Edits to an antibody Fv against OsmY

The target is osmotically-inducible protein OsmY from an unclassified Rhizobium.

Target sequence: MPVRERHLQLVHSRPANAADLESEVSASLHRAGDIDATYIFVSAHEGDVTLAGWVPLYTQIERAADVAWGVGGVRHVLNELSCSL

Starting Fv, with each chain numbered sequentially: VH: EVQLQESGPSLVKPSQTLSLTCSVTGDSVSYRSWSWIRKFPGNKLEYMGYIIGRRFPFYHPSLKSRISITRDTSKNQYYLQLNSVTTEDTATYYCARSFMDYWGQGTSVTVSS VL: DIVLTQSPATLSVTPGDSVSLSCRASQSIFNLLHWYQQKSHESPRLLIKYANKLLSGIPSRFSGSGSGTDFTLSINSVETEDFGMYFCQQTFTQPRTFGGGTKLEIK

Computed backbone of the complex, before any changes:
């Protein structure tokens, strides 16, 4: 990577960053019609995504991971969701 | 290589606050999920709570009124604070990256007069 | 809270024996059951996730089975390094809970 002026180095192309990926995964979960994403918390770093919190139905635990895996830039999903009645 | 190490006092008096530090190398406490677990005399394990990324912590309901899990990203550390301890809080305390793959060595804490 | 009951509390065996450790949940937890090993003076070590998914680096003599409420950790031909405590843990509902453990000891 070439050395640049300080302000130019703040704007360089990279694969999807953690903040963008967190937002994309969260948005995809909220758009899924079969998941209640109200209490799903997403953390992302360099393609590694962690899902934590809870969903009202068991079927949504695995479904949420499937949605996350389908988002561009996701390379690994750690599913820590639990079910809350 | 991810490594976690607990530090803090080994003896705390009843009614005081237990404060423990988990120092993390090889990963960032700003990401993933970070937990505290304790093991009582008699080999009973209790999952105390966790934090995820930059989000609010989750706590075991029985501890909710007196537990706090926080972090300092500049030091790459996260912390356990347990208020109003009693002898029933005597345990070995572990920090862990999620429950999945990396644990600290554990630190023994005795609550005694 | 979901209670996990492990049995037996202690299992005494000779190296080379094959053994099964039981974990029973107070309600269905589907496959969200995980197994840990803890040897004396060591931290817990995750062996199996989701009832039957062996972690990388864990010897193939370990296996897990079950779903719903009844789960089994099997060790085929126990080796001397396998003696210690074994815990199951559920992550289906909060709070996450552990079983009381099974001590695997030399006969």
């Amino acid at each position: 990577m070439p050395v640049r002026e300080r302000h130019l180095q703040l704007v360089h192309s990279r694969p999807a960053n953690a903040a963008d990926l967190e937002s994309e995964v969260s948005a995809s979960l909220h758009r899924a019609g079969d998941i209640d994403a109200t209490y799903i918390f997403v953390s992302a770093h360099e393609g590694d995504v962690t899902l934590a919190g809870w969903v009202p139905l068991y079927t949504q635990i695995e479904r949420a991971a499937d949605v996350a895996w389908g988002v561009g830039g996701v390379r690994h999903v750690l599913n820590e969701l639990s079910c809350s009645l | 290589e991810v490594q976690l190490q607990e530090s803090g006092p080994s003896l705390v008096k009843p009614s005081q606050t237990l404060s423990l530090t988990c120092s993390v190398t090889g990963d960032s406490v700003s990401y993933r999920s970070w937990s505290w677990i304790r093991k009582f005399p008699g080999n009973k394990l209790e999952y105390m709570g966790y934090i995820i990324g930059r989000r609010f912590p989750f706590y075991h309901p029985s501890l909710k009124s007196r537990i706090s899990i926080t972090r300092d990203t500049s030091k790459n550390q996260y912390y356990l604070q347990l208020n109003s301890v009693t002898t029933e809080d005597t345990a070995t305390y572990y920090c862990a990256r999620s429950f999945m793959d990396y644990w600290g060595q554990g630190t023994s804490v005795t609550v005694s007069s | 809270d979901i209670v996990l009951t492990q049995s037996p509390a202690t299992l005494s065996v000779t190296p080379g024996d094959s053994v099964s450790l039981s974990c029973r949940a107070s309600q269905s937890i589907f496959n969200l059951l995980h197994w840990y090993q803890q040897k004396s003076h060591e931290s817990p070590r995750l062996l199996i996730k989701y009832a039957n998914k062996l972690l990388s680096g864990i010897p193939s003599r370990f296996s897990g089975s079950g779903s719903g409420t009844d789960f089994t950790l099997s060790i085929n031909s126990v080796e001397t390094e396998d003696f210690g405590m074994y815990f199951c843990q559920q992550t289906f509902t909060q709070p996450r809970t552990f079983g009381g453990g099974t001590k695997l000891e030399i006969k």

All structures and binding outcomes here are computed predictions, with no measured affinities behind them.

The first candidate changes heavy-chain S to A at position 33, heavy-chain R to Q at position 55 and light-chain R to L at position 96. The modelled interaction is far weaker than the starting design's. Originally, heavy-chain S33 and light-chain R96 hydrogen-bond to target E80, and heavy-chain R55 rests against target F41. Alanine and leucine side chains cannot form such bonds, which may matter, but the candidate has no reliable bound structure to check.

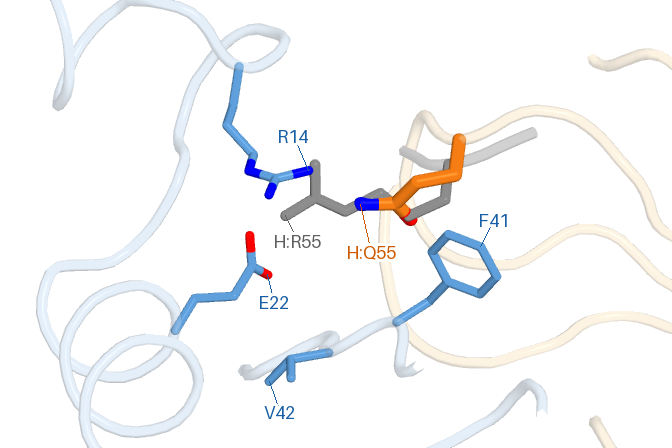
Heavy-chain R to Q at position 55 near target R14, E22, F41 and V42, with the old side chain gray, the new one orange and target residues blue. Here and below, any dashes link polar atoms that lie close in one sampled model; a bond that most other predictions lack is treated as absent in the text.

Candidate 2 makes two heavy-chain edits, F to Y at position 58 and F to M at position 99. It is predicted to bind more tightly and becomes the running best. In CDR-H2, Y58 gives up the phenylalanine's contact with target W54. In CDR-H3, where F99 only grazed target E80, M99 lies against target L78 and E80 and hydrogen-bonds to E80 through its backbone. A flexible side chain may let the loop settle closer, though neither edit is tested alone.

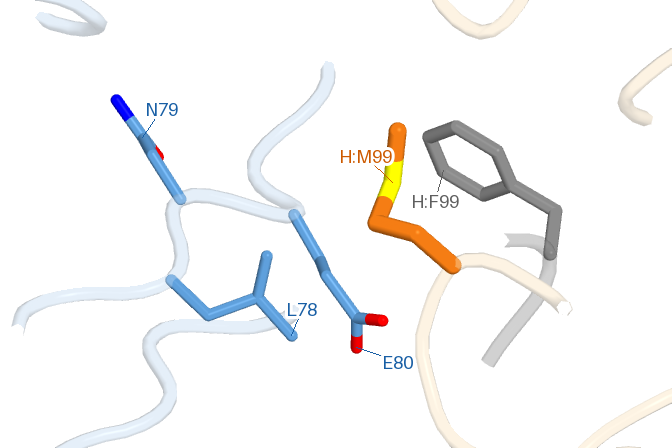
Heavy-chain F to M at position 99, beside target L78, N79 and E80.

Candidate 3 changes heavy-chain S to R at position 33, in CDR-H1, for a large predicted loss. The small serine hydrogen-bonds to target E80, whereas the arginine variant cannot be placed on the target with confidence. Although its charge complements glutamate, arginine may be too long for this spot.

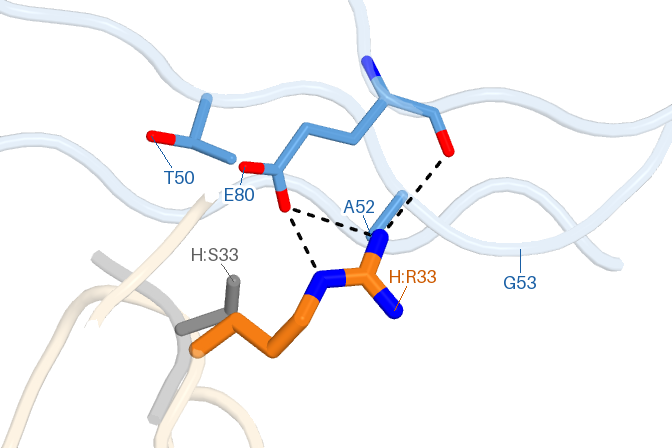
Heavy-chain S to R at position 33, with target T50, A52, G53 and E80.

Candidate 4, light-chain F to N at position 30, is less likely to bind, by the model. Both residues reach target Y58 from CDR-L1, but a small polar amide probably covers that ring less well than phenylalanine does. Elsewhere, light-chain T93 gains a hydrogen bond to the backbone of target C83, while light-chain Q94 loses its bond to target S82.

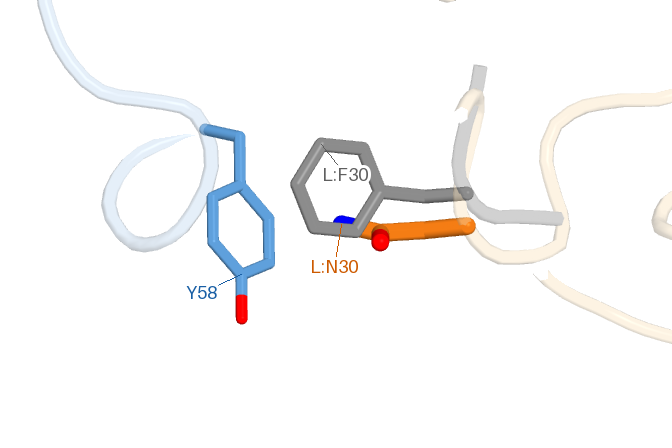
Light-chain F to N at position 30, next to target Y58.

Candidate 5 pairs heavy-chain M to A at position 99 with light-chain F to L at position 92. Predicted binding is essentially unchanged, and the running best stays. Heavy-chain A99 still touches target L78 and keeps the backbone hydrogen bond to target E80. In CDR-L3, L92 loses the ring's contacts with target Y58 and L85 but retains the packing and backbone pairing with target C83. The backbone bonds may count for more than bulk here, although the edits could also offset each other.

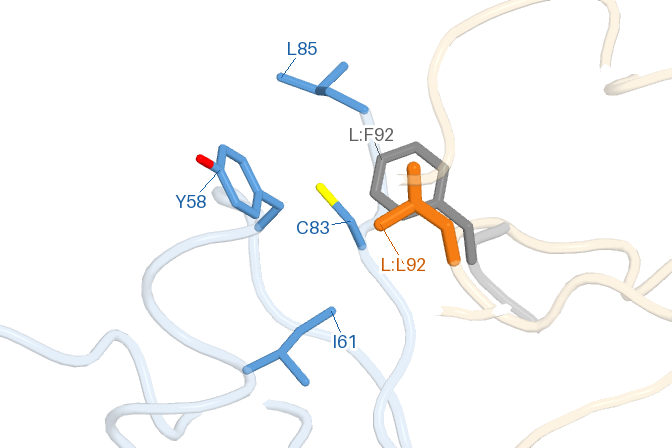
Light-chain F to L at position 92, among target Y58, I61, C83 and L85.

Candidate 6 edits the light chain, F to W at position 92 and Q to R at position 94. The modelled interaction gets much weaker. In the running best, light-chain F92 pairs with the backbone of target C83, and light-chain Q94 hydrogen-bonds to target S82. Larger side chains might crowd this close approach, but no dependable complex emerges to show it.

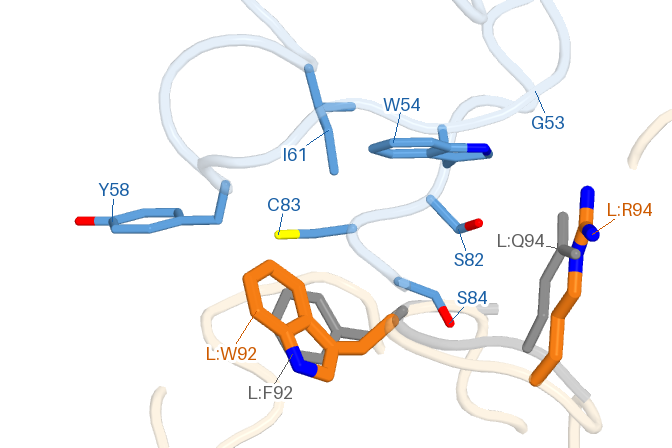
Light-chain F to W at position 92 and Q to R at position 94, near target W54, Y58, S82 and C83.

Candidate 7 changes heavy-chain M to G at position 99. This is a predicted gain, and the edit is carried forward. Glycine gives up the packing against target L78 and E80 yet keeps the backbone hydrogen bond to E80, while heavy-chain S33 loses its own bond to that residue. These contacts do not explain the gain. Possibly glycine's freer backbone makes the remaining bond with less strain.

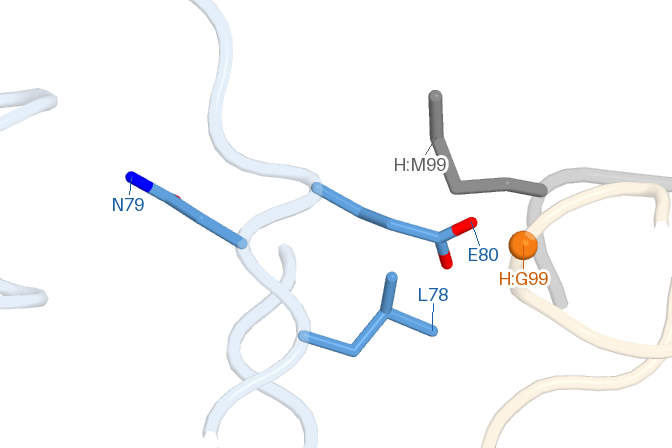
Heavy-chain M to G at position 99, alongside target L78, N79 and E80.

Candidate 8 combines heavy-chain S to I at position 98 with light-chain F to L at position 92 and R to W at position 96. By the model it is far less likely to bind, and its placement is uncertain. Beforehand, heavy-chain S98 just reaches target T50, L78 and E80, light-chain R96 skims target E80, and light-chain F92 contacts target Y58 and C83. Bulky hydrophobic groups around the glutamate are a plausible cause, though an unproven one.

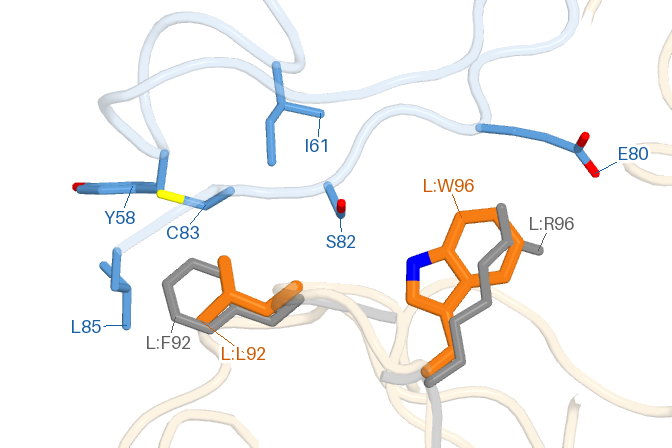
Light-chain F to L at position 92 and R to W at position 96, laid onto the earlier design's pose near target Y58, E80, S82 and C83.

Candidate 9 changes heavy-chain Y to H at position 50 and light-chain Y to R at position 50. A large predicted loss follows. The heavy-chain tyrosine covers target A52 and hydrogen-bonds to the backbone of target G53, while the light-chain tyrosine bonds to the backbone of target N79. Neither replacement is likely to reproduce that geometry, but without a trustworthy complex their effects remain unresolved.

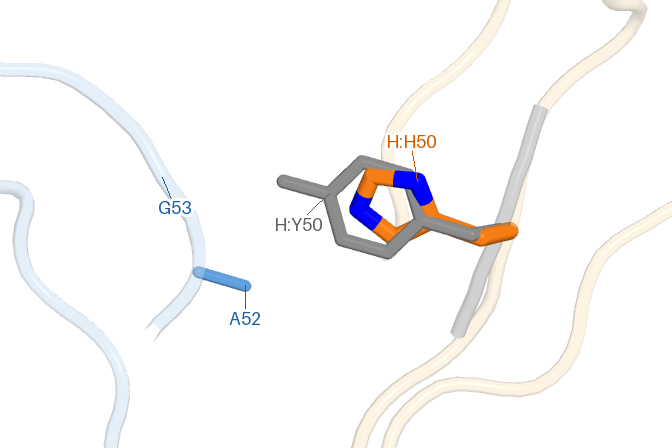
Heavy-chain Y to H at position 50, laid onto the earlier design's pose beside target A52 and G53.

Candidate 10 makes heavy-chain S to R at position 33, now with heavy-chain G99 present. It is predicted to bind far more weakly. The serine has only marginal contact with target T50 and E80, whereas arginine packs against E80 and forms a salt bridge with it. The light chain also rearranges: Q94 trades its bond to target S82 for contact with target W54, and T91 and R96 gain bonds to target S82 and E80, respectively. The new contacts do not account for the loss, so accommodating arginine may cost more than the salt bridge returns.

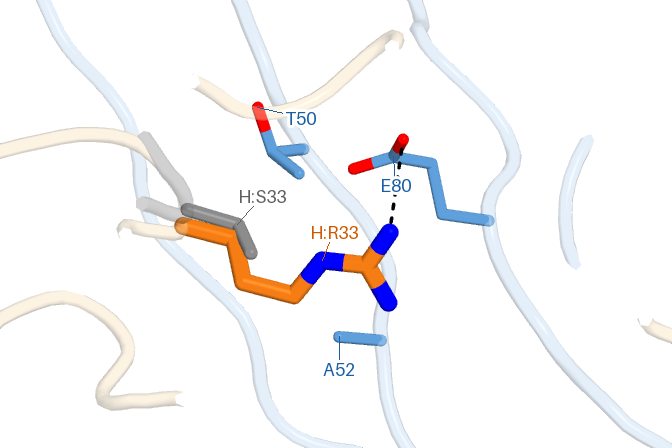
Heavy-chain S to R at position 33, near target T50, A52 and E80.

Candidate 11 makes three light-chain edits: L to Q at position 32, F to L at position 92 and Q to L at position 94. The modelled interaction gets stronger, and all three enter the running best. Light-chain Q32 loses the leucine's faint contact with target I61 and L81. Light-chain L92 sheds the packing on target Y58 and C83 but keeps the backbone bond to C83. Light-chain L94 no longer hydrogen-bonds to target S82, instead nestling against target W54 and S82 and pairing with the backbone of C83. Light-chain T91 and R96 also gain hydrogen bonds to target S82 and the E80 backbone, respectively. CDR-L3 appears better aligned along this stretch, though no single edit can take the credit.

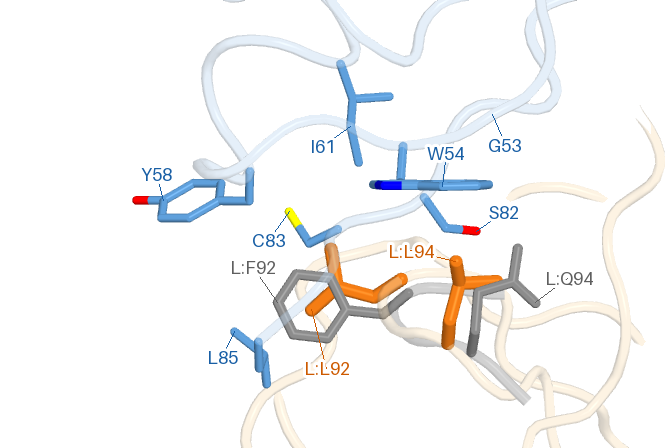
Light-chain Q to L at position 94 and F to L at position 92, with target W54, Y58, S82 and C83.

Candidate 12 has heavy-chain Y to I at position 31 and light-chain T to D at position 91. Predicted binding falls sharply, and the model settles on no convincing complex. In the running best, heavy-chain Y31 lies against target H45, and the backbone of light-chain T91 bonds to target S82. Losing the ring or bringing a negative charge into the interface could each be responsible.

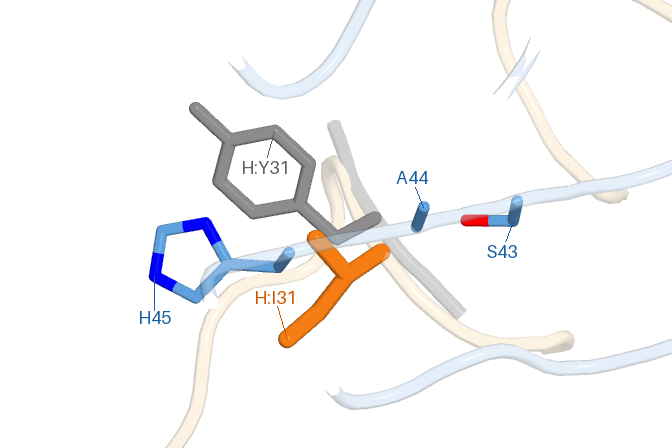
Heavy-chain Y to I at position 31, beside target S43, A44 and H45.

Candidate 13 changes heavy-chain Y to W at position 31 and heavy-chain Y to H at position 50, and is much less likely to bind, by the model. Tryptophan keeps the contact with target H45, but histidine loses both the packing on target A52 and the bond to target G53, probably for lack of reach. Light-chain L94 also loses target W54 and its backbone bond to C83, although light-chain L92 now packs there. Heavy-chain R55 takes over from F56 against target F41. Both candidates with heavy-chain H50 show large predicted losses, but neither isolates it.

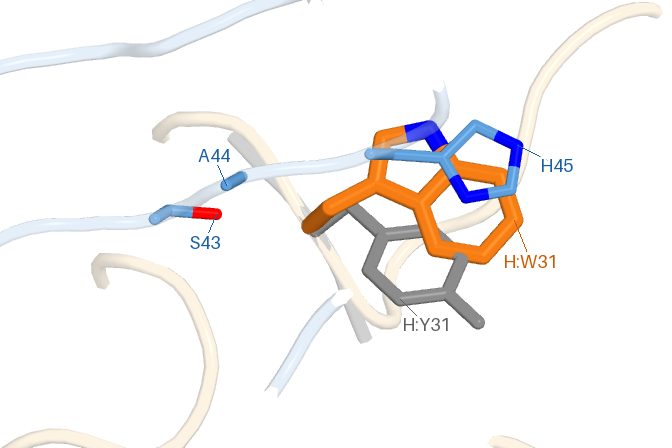
Heavy-chain Y to W at position 31, with target S43, A44 and H45.

Candidate 14 edits the heavy chain, R to N at position 32 and S to Y at position 98. The result is a large predicted loss, with no well-defined binding mode. Heavy-chain R32 makes a backbone hydrogen bond to target S43 and a salt bridge with target D48, and neutral asparagine cannot supply the latter. Tyrosine may also overfill the space where serine lightly touches target T50, L78 and E80.

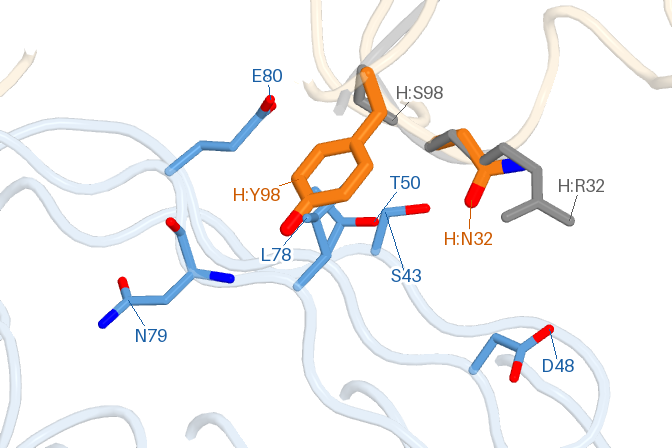
Heavy-chain S to Y at position 98 and R to N at position 32, laid onto the earlier design's pose near target S43, D48, T50, L78 and E80.

Candidate 15 joins heavy-chain Y to N at position 31 with light-chain F to D at position 30 and T to F at position 93. It is predicted to bind more weakly. Heavy-chain N31 stays against target H45 and adds a hydrogen bond to it, and light-chain F93 packs on target C83, which threonine only brushed. Light-chain D30, however, hardly reaches target Y58. Lost ring packing there may outweigh the additions, in line with the earlier asparagine at that position.

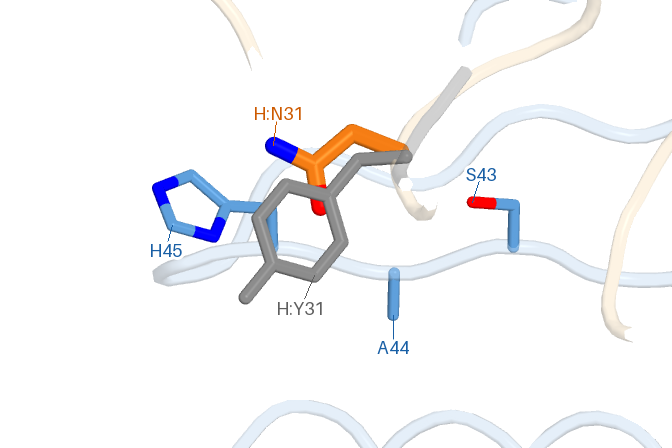
Heavy-chain Y to N at position 31, near target S43, A44 and H45.

Candidate 16 changes heavy-chain Y to S at position 31 and heavy-chain S to L at position 98. The modelled interaction weakens greatly. Heavy-chain S31 still contacts target H45, and heavy-chain L98 now presses against target E80. That glutamate gains salt bridges with light-chain K49 and R96 but loses its bond to the backbone of heavy-chain G99. Leucine may be displacing it, although removing the tyrosine could contribute too.

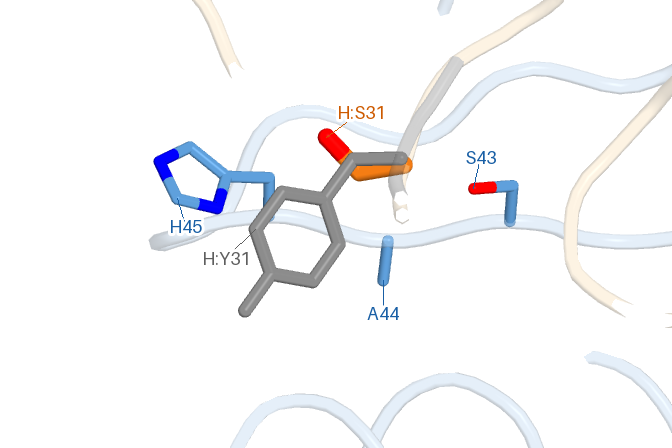
Heavy-chain Y to S at position 31, alongside target S43, A44 and H45.

Candidate 17, heavy-chain Y to A at position 31, gives a predicted loss. Alanine still touches target H45 but offers much less surface than an aromatic ring, which may explain the result. Farther away, light-chain L94 loses its backbone bond to target C83, while heavy-chain I52 picks up target V42 and light-chain L92 picks up target Y58.

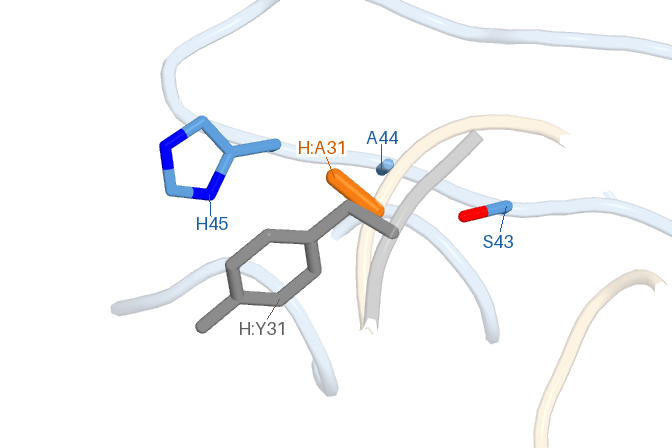
Heavy-chain Y to A at position 31, next to target S43, A44 and H45.

The best design overall is candidate 11, which is predicted to bind far more tightly than the start and has a confidently modelled interface. It carries heavy-chain Y58 and G99 with light-chain Q32, L92 and L94.

Final sequences: VH: EVQLQESGPSLVKPSQTLSLTCSVTGDSVSYRSWSWIRKFPGNKLEYMGYIIGRRFPYYHPSLKSRISITRDTSKNQYYLQLNSVTTEDTATYYCARSGMDYWGQGTSVTVSS VL: DIVLTQSPATLSVTPGDSVSLSCRASQSIFNQLHWYQQKSHESPRLLIKYANKLLSGIPSRFSGSGSGTDFTLSINSVETEDFGMYFCQQTLTLPRTFGGGTKLEIK

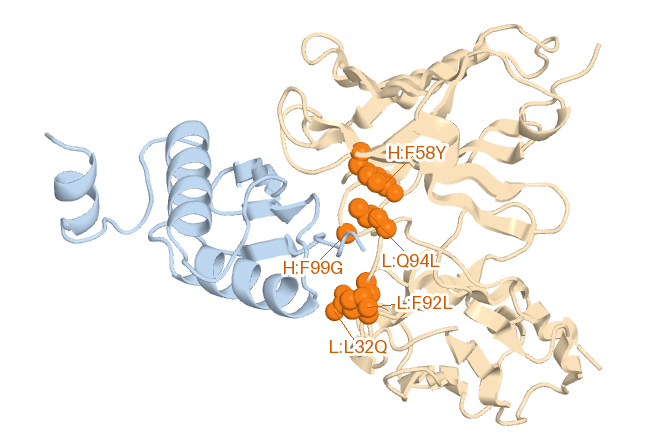
The whole final complex, with the target pale blue, the binder pale orange and the side chains that differ from the start as orange spheres.

The predictions favor a binder that follows target N79 to C83 with hydrogen bonds involving the backbone of one or both partners. Heavy-chain G99 and light-chain Y50, T91, L92, L94 and R96 supply them. Glycine does best of the residues tried at heavy-chain 99. Light-chain 92 needs no ring, and leucine at light-chain 94 provides a hydrophobic partner for target W54.

Around that stretch, the predictions favor phenylalanine at light-chain 30 against target Y58 and tyrosine at heavy-chain 31 against target H45, each supported by a single edit. Combined edits suggest keeping heavy-chain R32 for its charge opposite target D48, and tyrosine at position 50 of both chains for its reach to the target backbone. Heavy-chain I52 and F56 give hydrophobic cover to target F41, though neither is varied. The modelled outcomes argue against arginine at heavy-chain 33 and, less directly, against bulky residues at heavy-chain 98. Small serines are preferred at these positions beside target E80, even when a larger residue brings a new salt bridge.